A glutamate near the end of a helix, met by several residues of the starting nanobody (VHH), stood out in the binding site on the target, an acyl carrier protein from Bacteria candidate phyla. All structures and binding effects described here were predicted by computation, and none was measured in a laboratory.

Target sequence: MDKVILDKLYQIISQHTGVDPNDISPEQDFVDDLNISELELAEIISTIEDELEIEIDPEDAKAIRTVADLAIIIEEAGYL

Starting nanobody: QVQLQESGGGLVEAGGSLRLSCLGSGLTDPFLAMGWFRQAPGKEREFVASILPSGRSTNYADSVKGRFTISRDNAKNTVYLQMSSLKPEDTAVYYCAGRSFGTPIVWGQGTQVTVSS

Co-folded model of the target and the binder:
């Protein structure tokens, strides 16, 4: 798991939710652990696509449950 | 108990083609990322290709780009590696791998591919 990717994710999640980045971890479920709605997650994904200049396939995005799932998808979707 | 089982390996002449398959069993949740690795005698295991659930987000090692194609069939819980334009340097044991959050990578047992000149 790329630490640079994780640090970027924590900042973006914090920006959308107000959760302290230090309280975010890879194993947390967006819905169950972070109380992030489907709409909020879609907004977070849109921000990631814009900032990292990548495209995340909607079908791959539907597989996301945890912070680490999103990090894996970013890594595999072409963040070089 | 999660298991991955490769098949389709064998002996092939240079320039030929093979299709590897990897069947997953014992899964309660599908793997997020699936892929293929290979290990030649006396070398470290190296990445070959990976694929996400959509089947559209793929990555390849530079040494196989344009020659190998990874695909997956989620209904059959299977990932494939279509190998073409095979070279003697592609000779290796090919391993299937699956990766999800919070779990170690799951490895198959490997299938031998031998490319003769």
């Amino acid at each position: 798991m790329d630490k640079v990717i994780l640090d970027k994710l924590y900042q973006i999640i914090s920006q959308h939710t107000g959760v302290d980045p230090n309280d975010i971890s890879p194993e947390q479920d967006f819905v169950d652990d972070l109380n992030i709605s489907e709409l909020e997650l879609a907004e977070i994904i849109s921000t990631i696509e814009d900032e990292l200049e990548i495209e995340i396939d909607p079908e791959d995005a539907k597989a996301i449950r945890t912070v680490a799932d999103l990090a894996i998808i970013i890594e595999e979707a072409g963040y070089l | 108990q999660v298991q991955l089982q490769e098949s389709g390996g064998g002996l092939v002449e240079a320039g030929g083609s093979l299709r590897l398959s990897c069947l997953g069993s014992g899964l309660t949740d599908p793997f997020l990322a699936m892929g293929w690795f290979r290990q030649a005698p006396g070398k470290e295991r190296e990445f070959v290709a990976s694929i996400l659930p959509s089947g559209r987000s793929t990555n390849y090692a530079d040494s196989v780009k344009g020659r190998f194609t990874i695909s997956r069939d989620n209904a059959k819980n299977t990932v494939y590696l279509q190998m073409s334009s095979l070279k003697p340097e592609d000779t290796a044991v090919y391993y299937c791998a699956g990766r999800s959050f919070g779990t170690p990578i799951v490895w198959g047992q490997g299938t031998q591919v031998t490319v003769s000149s």

Numbering runs sequentially along each chain and follows no antibody scheme. Each step changed the nanobody and was compared with the reference, the best design up to that point.

## Step 1: Ala33Trp

Ala33 in CDR1 only grazed target Ile72 and Glu76. With tryptophan there, predicted affinity rose, and the variant became the reference. Trp33 packed against Ile72 and hydrogen-bonded to Glu76, suggesting that a large ring with an NH donor suited this partly nonpolar, partly acidic spot.

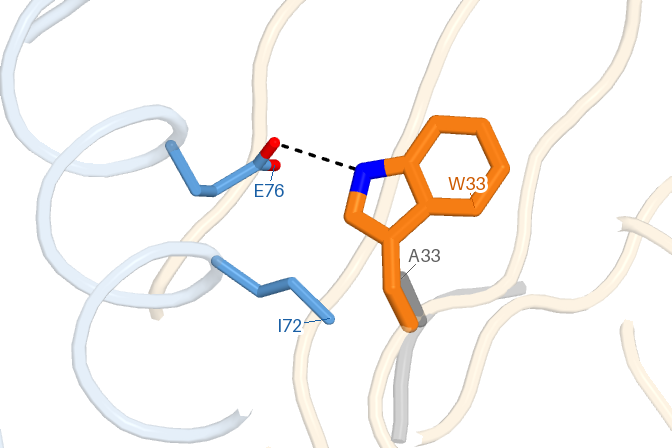
Ala33Trp beside target Ile72 and Glu76, with the old side chain gray, the new one orange and target residues blue. In every panel, a dashed line is a polar contact in that particular model; only those that persist from model to model count as bonds in the text.

## Step 2: Thr58Ile

Thr58 in CDR2 made marginal contact with target Glu76. Isoleucine left the ranking essentially unchanged and was not kept. It was just as peripheral, and a new backbone hydrogen bond from binder Phe101 to target Asp69 brought no evident gain.

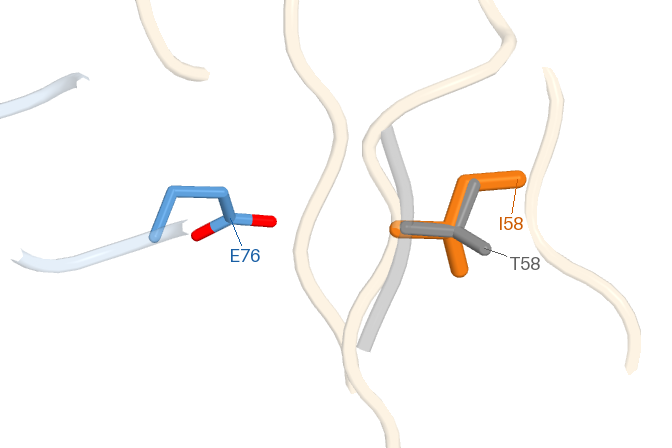
Thr58Ile beside target Glu76.

## Step 3: Asn59Ile

Asn59 in CDR2 packed against target Glu76 and hydrogen-bonded to its side chain and backbone. Predicted affinity held level with isoleucine, so the reference stood. Only the packing survived, but new backbone hydrogen bonds, from binder Ile51 to Glu76 and binder Phe101 to target Asp69, may have compensated.

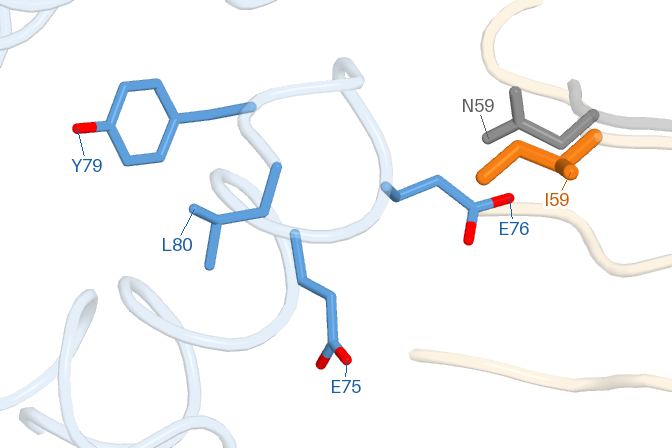
Asn59Ile with target Glu75, Glu76, Tyr79 and Leu80.

## Step 4: Ser57Tyr

Ser57 in CDR2 hydrogen-bonded to target Asp60. The tyrosine variant ranked worse. Tyr57 instead reached the backbone of target Glu55 and packed against Ala77 and Leu80. The ring probably forced the accompanying shift in pose, which cost the salt bridges from binder Arg56 to target Glu59 and binder Arg99 to target Glu75.

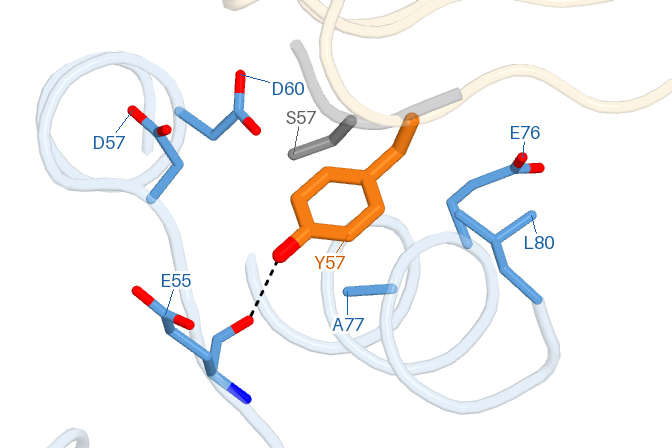
Ser57Tyr with target Glu55, Asp60, Ala77 and Leu80.

## Step 5: Trp33Arg

Trp33 lay against target Ile72 and hydrogen-bonded to Glu76. On its replacement by arginine, predicted affinity fell sharply. No reliable pose emerged; a charge complementary to Glu76 apparently could not substitute for the ring's packing.

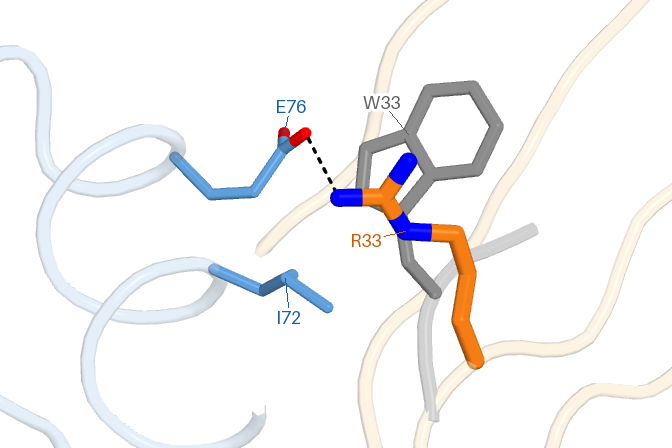
Trp33Arg with target Ile72 and Glu76.

## Step 6: Leu32Gly

Leu32 in CDR1 rested on target Asp69, Ile72 and Ile73. The glycine variant ranked far worse and could not be placed with confidence. Removing the side chain presumably uncovered the isoleucines and loosened the loop.

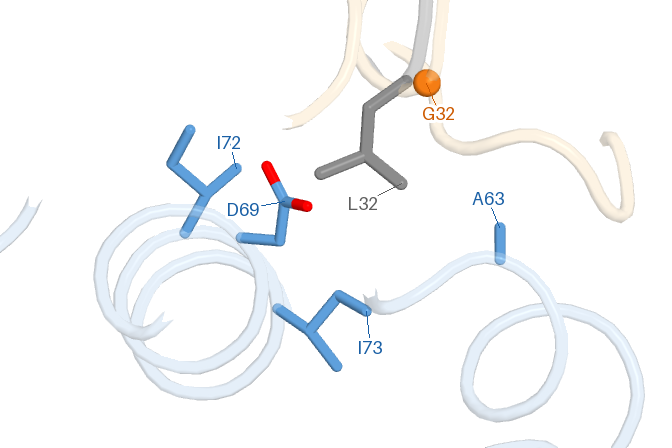
Leu32Gly with target Asp69, Ile72 and Ile73.

## Step 7: Phe101Leu

Phe101 in CDR3 covered target Pro26, Glu27, Thr66 and Ala68. Leucine made little difference to predicted affinity and was not adopted. Leu101 packed against target Arg65 and formed a backbone hydrogen bond to Asp69, which may have offset the lost ring contacts.

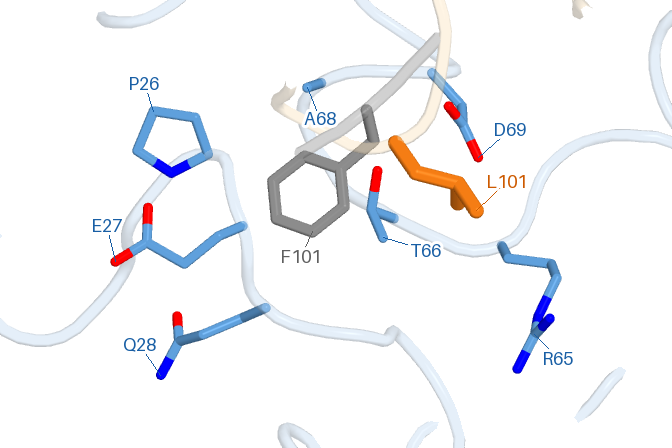
Phe101Leu with target Pro26, Glu27, Arg65, Ala68 and Asp69.

## Step 8: Leu32Tyr

Tyrosine replaced the leucine lying on target Asp69, Ile72 and Ile73. Predicted affinity dropped steeply, and the pose became uncertain. Since glycine had also fared poorly, the site seemed to select for size and shape, with tyrosine probably too bulky.

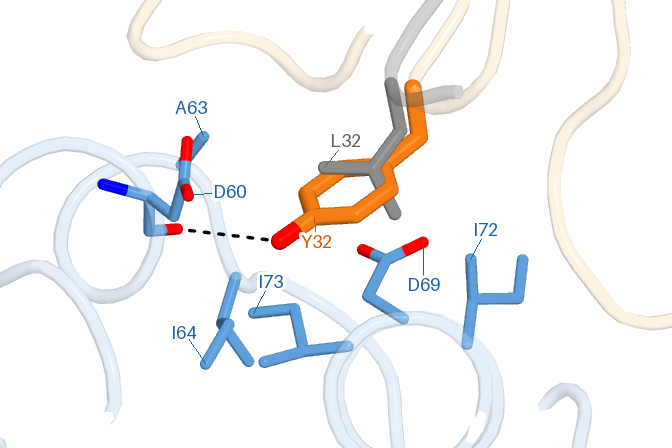
Leu32Tyr with target Asp69, Ile72 and Ile73.

## Step 9: Ser54Phe

Ser54 in CDR2 packed against target Asp57 and Glu59 and hydrogen-bonded to Asp60 through both backbone and side chain. With phenylalanine, the design ranked far worse and lacked a dependable pose. The ring removed a hydroxyl and probably crowded the acidic residues.

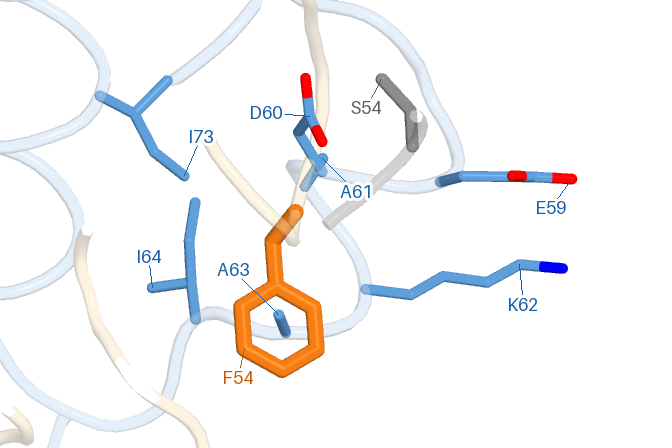
Ser54Phe laid onto the earlier design's pose, with target Glu59, Asp60 and Ala63.

## Step 10: Leu52Lys

Leu52 in CDR2 packed against target Asp60, Ile73 and Glu76. Lysine brought a large fall in predicted affinity. No trustworthy pose was found, so the explanation is tentative: despite the flanking acids, the position probably needed leucine's nonpolar shape against Ile73.

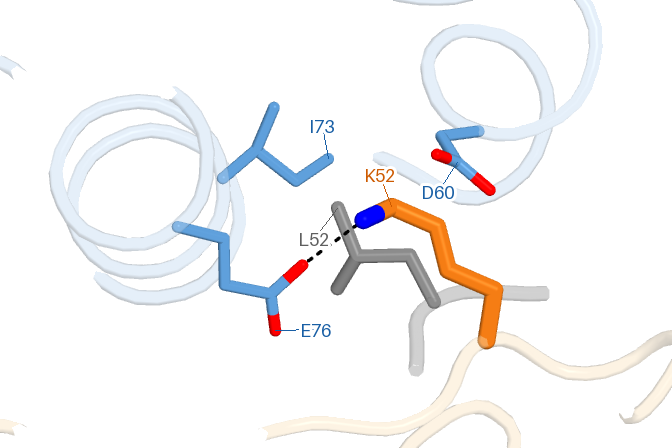
Leu52Lys with target Asp60, Ile73 and Glu76.

## Step 11: Trp33Val

Valine replaced the tryptophan that bridged target Ile72 and Glu76. The variant ranked worse. Val33 touched Glu76 but lost both the hydrogen bond and the Ile72 packing, suggesting that nonpolar character was insufficient without tryptophan's reach and donor.

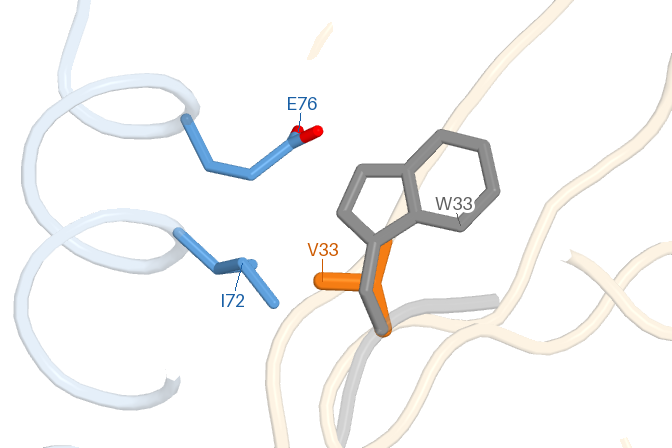
Trp33Val with target Ile72 and Glu76.

## Step 12: Leu32Lys

Lysine was substituted where Leu32 met target Asp69, Ile72 and Ile73. Predicted affinity fell heavily, leaving no credible pose. Any attraction to Asp69 was probably outweighed by placing a charge against the isoleucines.

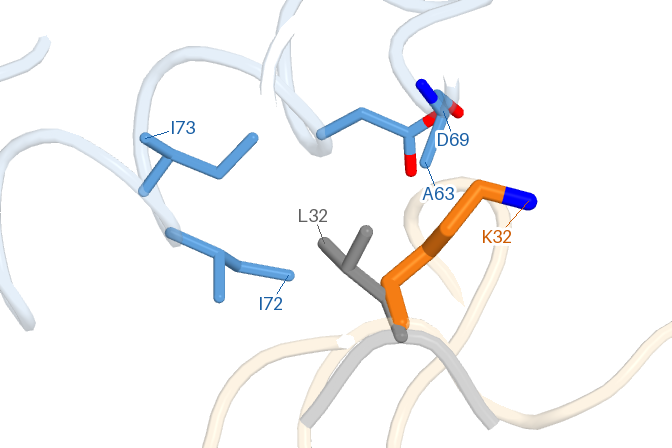
Leu32Lys with target Asp69, Ile72 and Ile73.

## Step 13: Pro53Ile + Phe101Gly

Pro53 in CDR2 lightly touched target Asp60 and Ala63, while Phe101 covered Pro26, Glu27, Thr66 and Ala68. The combination ranked far better and became the reference. Ile53 packed against Asp60 and Ala63, and Gly101 gave up the ring contacts but made a backbone hydrogen bond to target Asp69. Fuller CDR2 packing or a freer CDR3 could have contributed; neither change was tested alone.

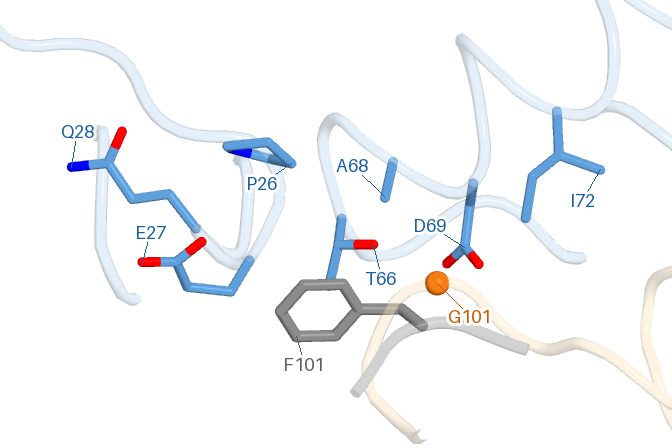
The Phe101Gly change with target Pro26, Glu27, Thr66, Ala68 and Asp69.

## Step 14: Gly102Tyr

Gly102 in CDR3 barely reached target Thr66. Predicted affinity rose with tyrosine, and the change was carried forward. Tyr102 packed against target Pro26, Glu27 and Ala68, much of the surface that Phe101 had vacated. The gain probably came from restoring aromatic cover there while retaining the Gly101 backbone bond.

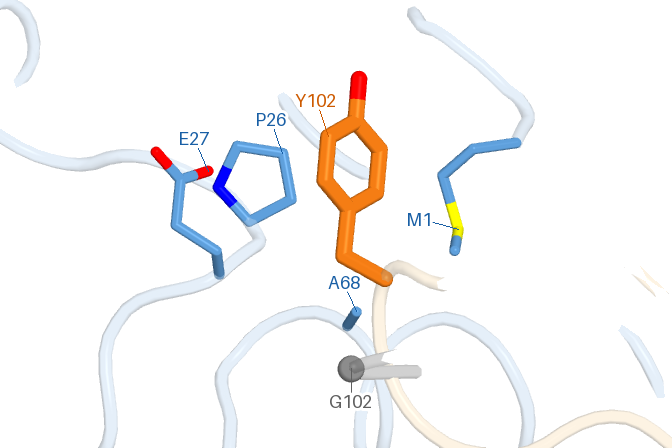
Gly102Tyr, with the old binder laid onto the new pose, beside target Met1, Pro26, Glu27 and Ala68.

## Step 15: Leu32Ile

Leu32 still rested on target Asp69, Ile72 and Ile73. Its isomer isoleucine ranked about the same, and leucine was retained. Ile32 kept those contacts and added target Ala63, consistent with a preference for a medium-sized aliphatic side chain.

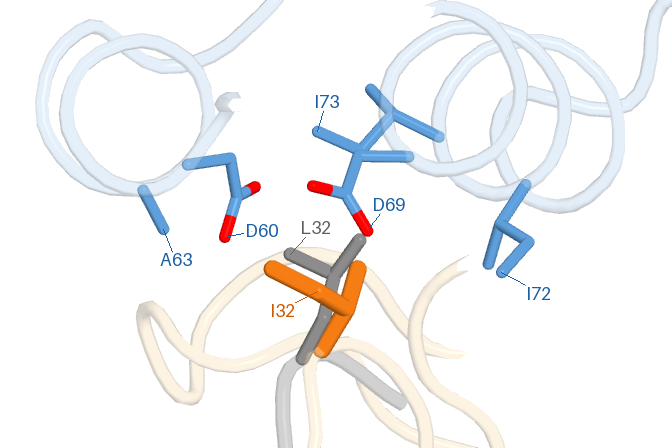
Leu32Ile with target Ala63, Asp69, Ile72 and Ile73.

## Step 16: Leu52Lys + Ser57Lys

Leu52 lay against target Asp60, Ile73 and Glu76, and Ser57 hydrogen-bonded to Asp60. With lysine at both positions, predicted affinity fell sharply and no reliable pose remained. Leu52Lys alone had done the same to an earlier reference, so it could account for the result, leaving the effect of Ser57Lys unknown.

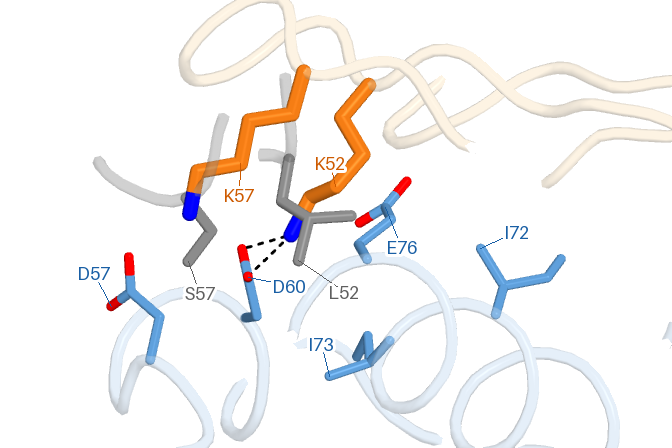
Leu52Lys + Ser57Lys with target Asp60, Ile73 and Glu76.

## Step 17: Leu32Ile + Leu52Val

Both leucines touched target Ile73, with Leu32 also on Asp69 and Ile72, and Leu52 on Asp60 and Glu76. This variant ranked worse. Ile32 made the same contacts as in step 15, whereas Val52 no longer reached Ile73, and binder Asn59 lost a backbone hydrogen bond to Glu76. Because Leu32Ile alone was neutral, the shorter valine was the likely cause.

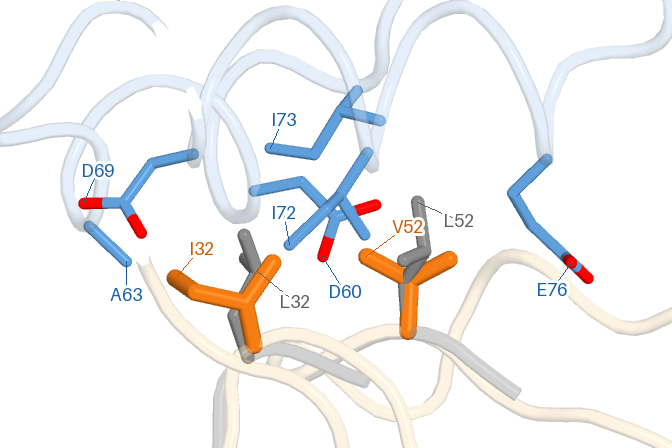
Leu32Ile + Leu52Val with target Asp60, Ile72, Ile73 and Glu76.

## Step 18: Leu52Met + Arg56Gly

Leu52 spanned target Asp60, Ile73 and Glu76, and Arg56 in CDR2 formed a salt bridge with Asp57. A steep fall in predicted affinity followed the paired changes, and the complex could not be modelled confidently. Methionine may have fitted poorly, or glycine may have cost the salt bridge and loosened the loop; their effects could not be separated.

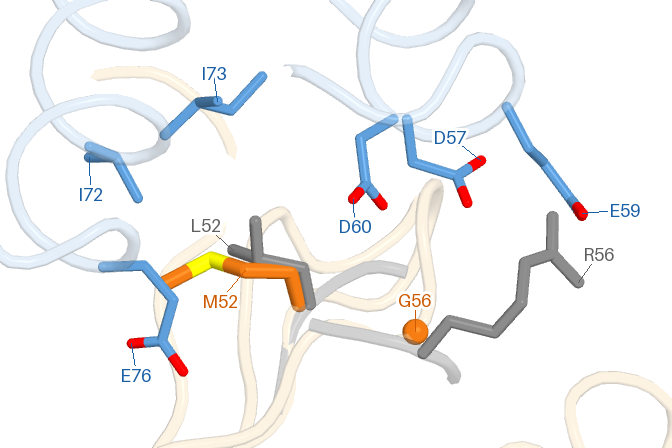
Leu52Met + Arg56Gly laid onto the earlier design's pose, with target Asp57, Asp60, Ile73 and Glu76.

## The best design and the target's preferences

The best design came from step 14 and carried Ala33Trp + Pro53Ile + Phe101Gly + Gly102Tyr. It ranked far better than the starting nanobody, with a confidently predicted interface.

Final nanobody: QVQLQESGGGLVEAGGSLRLSCLGSGLTDPFLWMGWFRQAPGKEREFVASILISGRSTNYADSVKGRFTISRDNAKNTVYLQMSSLKPEDTAVYYCAGRSGYTPIVWGQGTQVTVSS

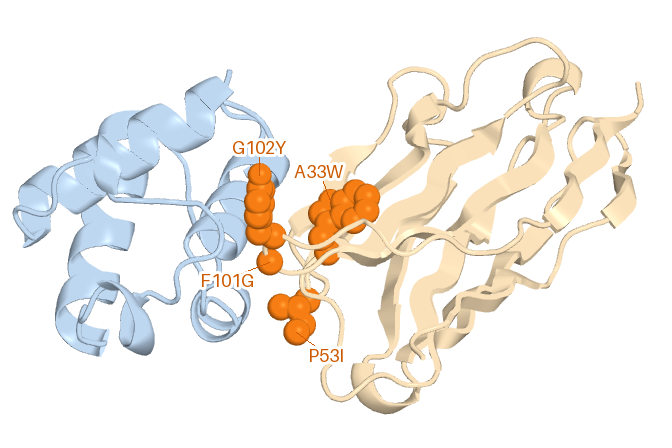
The whole final complex, with the target pale blue, the binder pale orange and side chains that differ from the start as orange spheres.

The predictions favored close nonpolar packing on target Ile72 and Ile73: leucine or isoleucine at binder position 32, leucine at 52, and tryptophan at 33, which also hydrogen-bonded to target Glu76. Around target Asp60, they favored small hydroxyl side chains at binder positions 54 and 57. Binder Ile53 on target Ala63 and binder Gly101 at target Asp69 were favored as a pair, followed by an aromatic ring at 102 over target Pro26, Glu27 and Ala68. Binder Arg56 and Arg99 retained salt bridges to target Asp57 and Glu75, although their individual worth was not isolated, and binder positions 58 and 59 tolerated isoleucine.

The predictions disfavored glycine or tyrosine at binder position 32, valine at 33 and probably 52, and aromatic rings at 54 or 57. Although the site was acidic, they strongly disfavored the positive charges tried at 32, 33 and 52, where the binder met the target's isoleucines.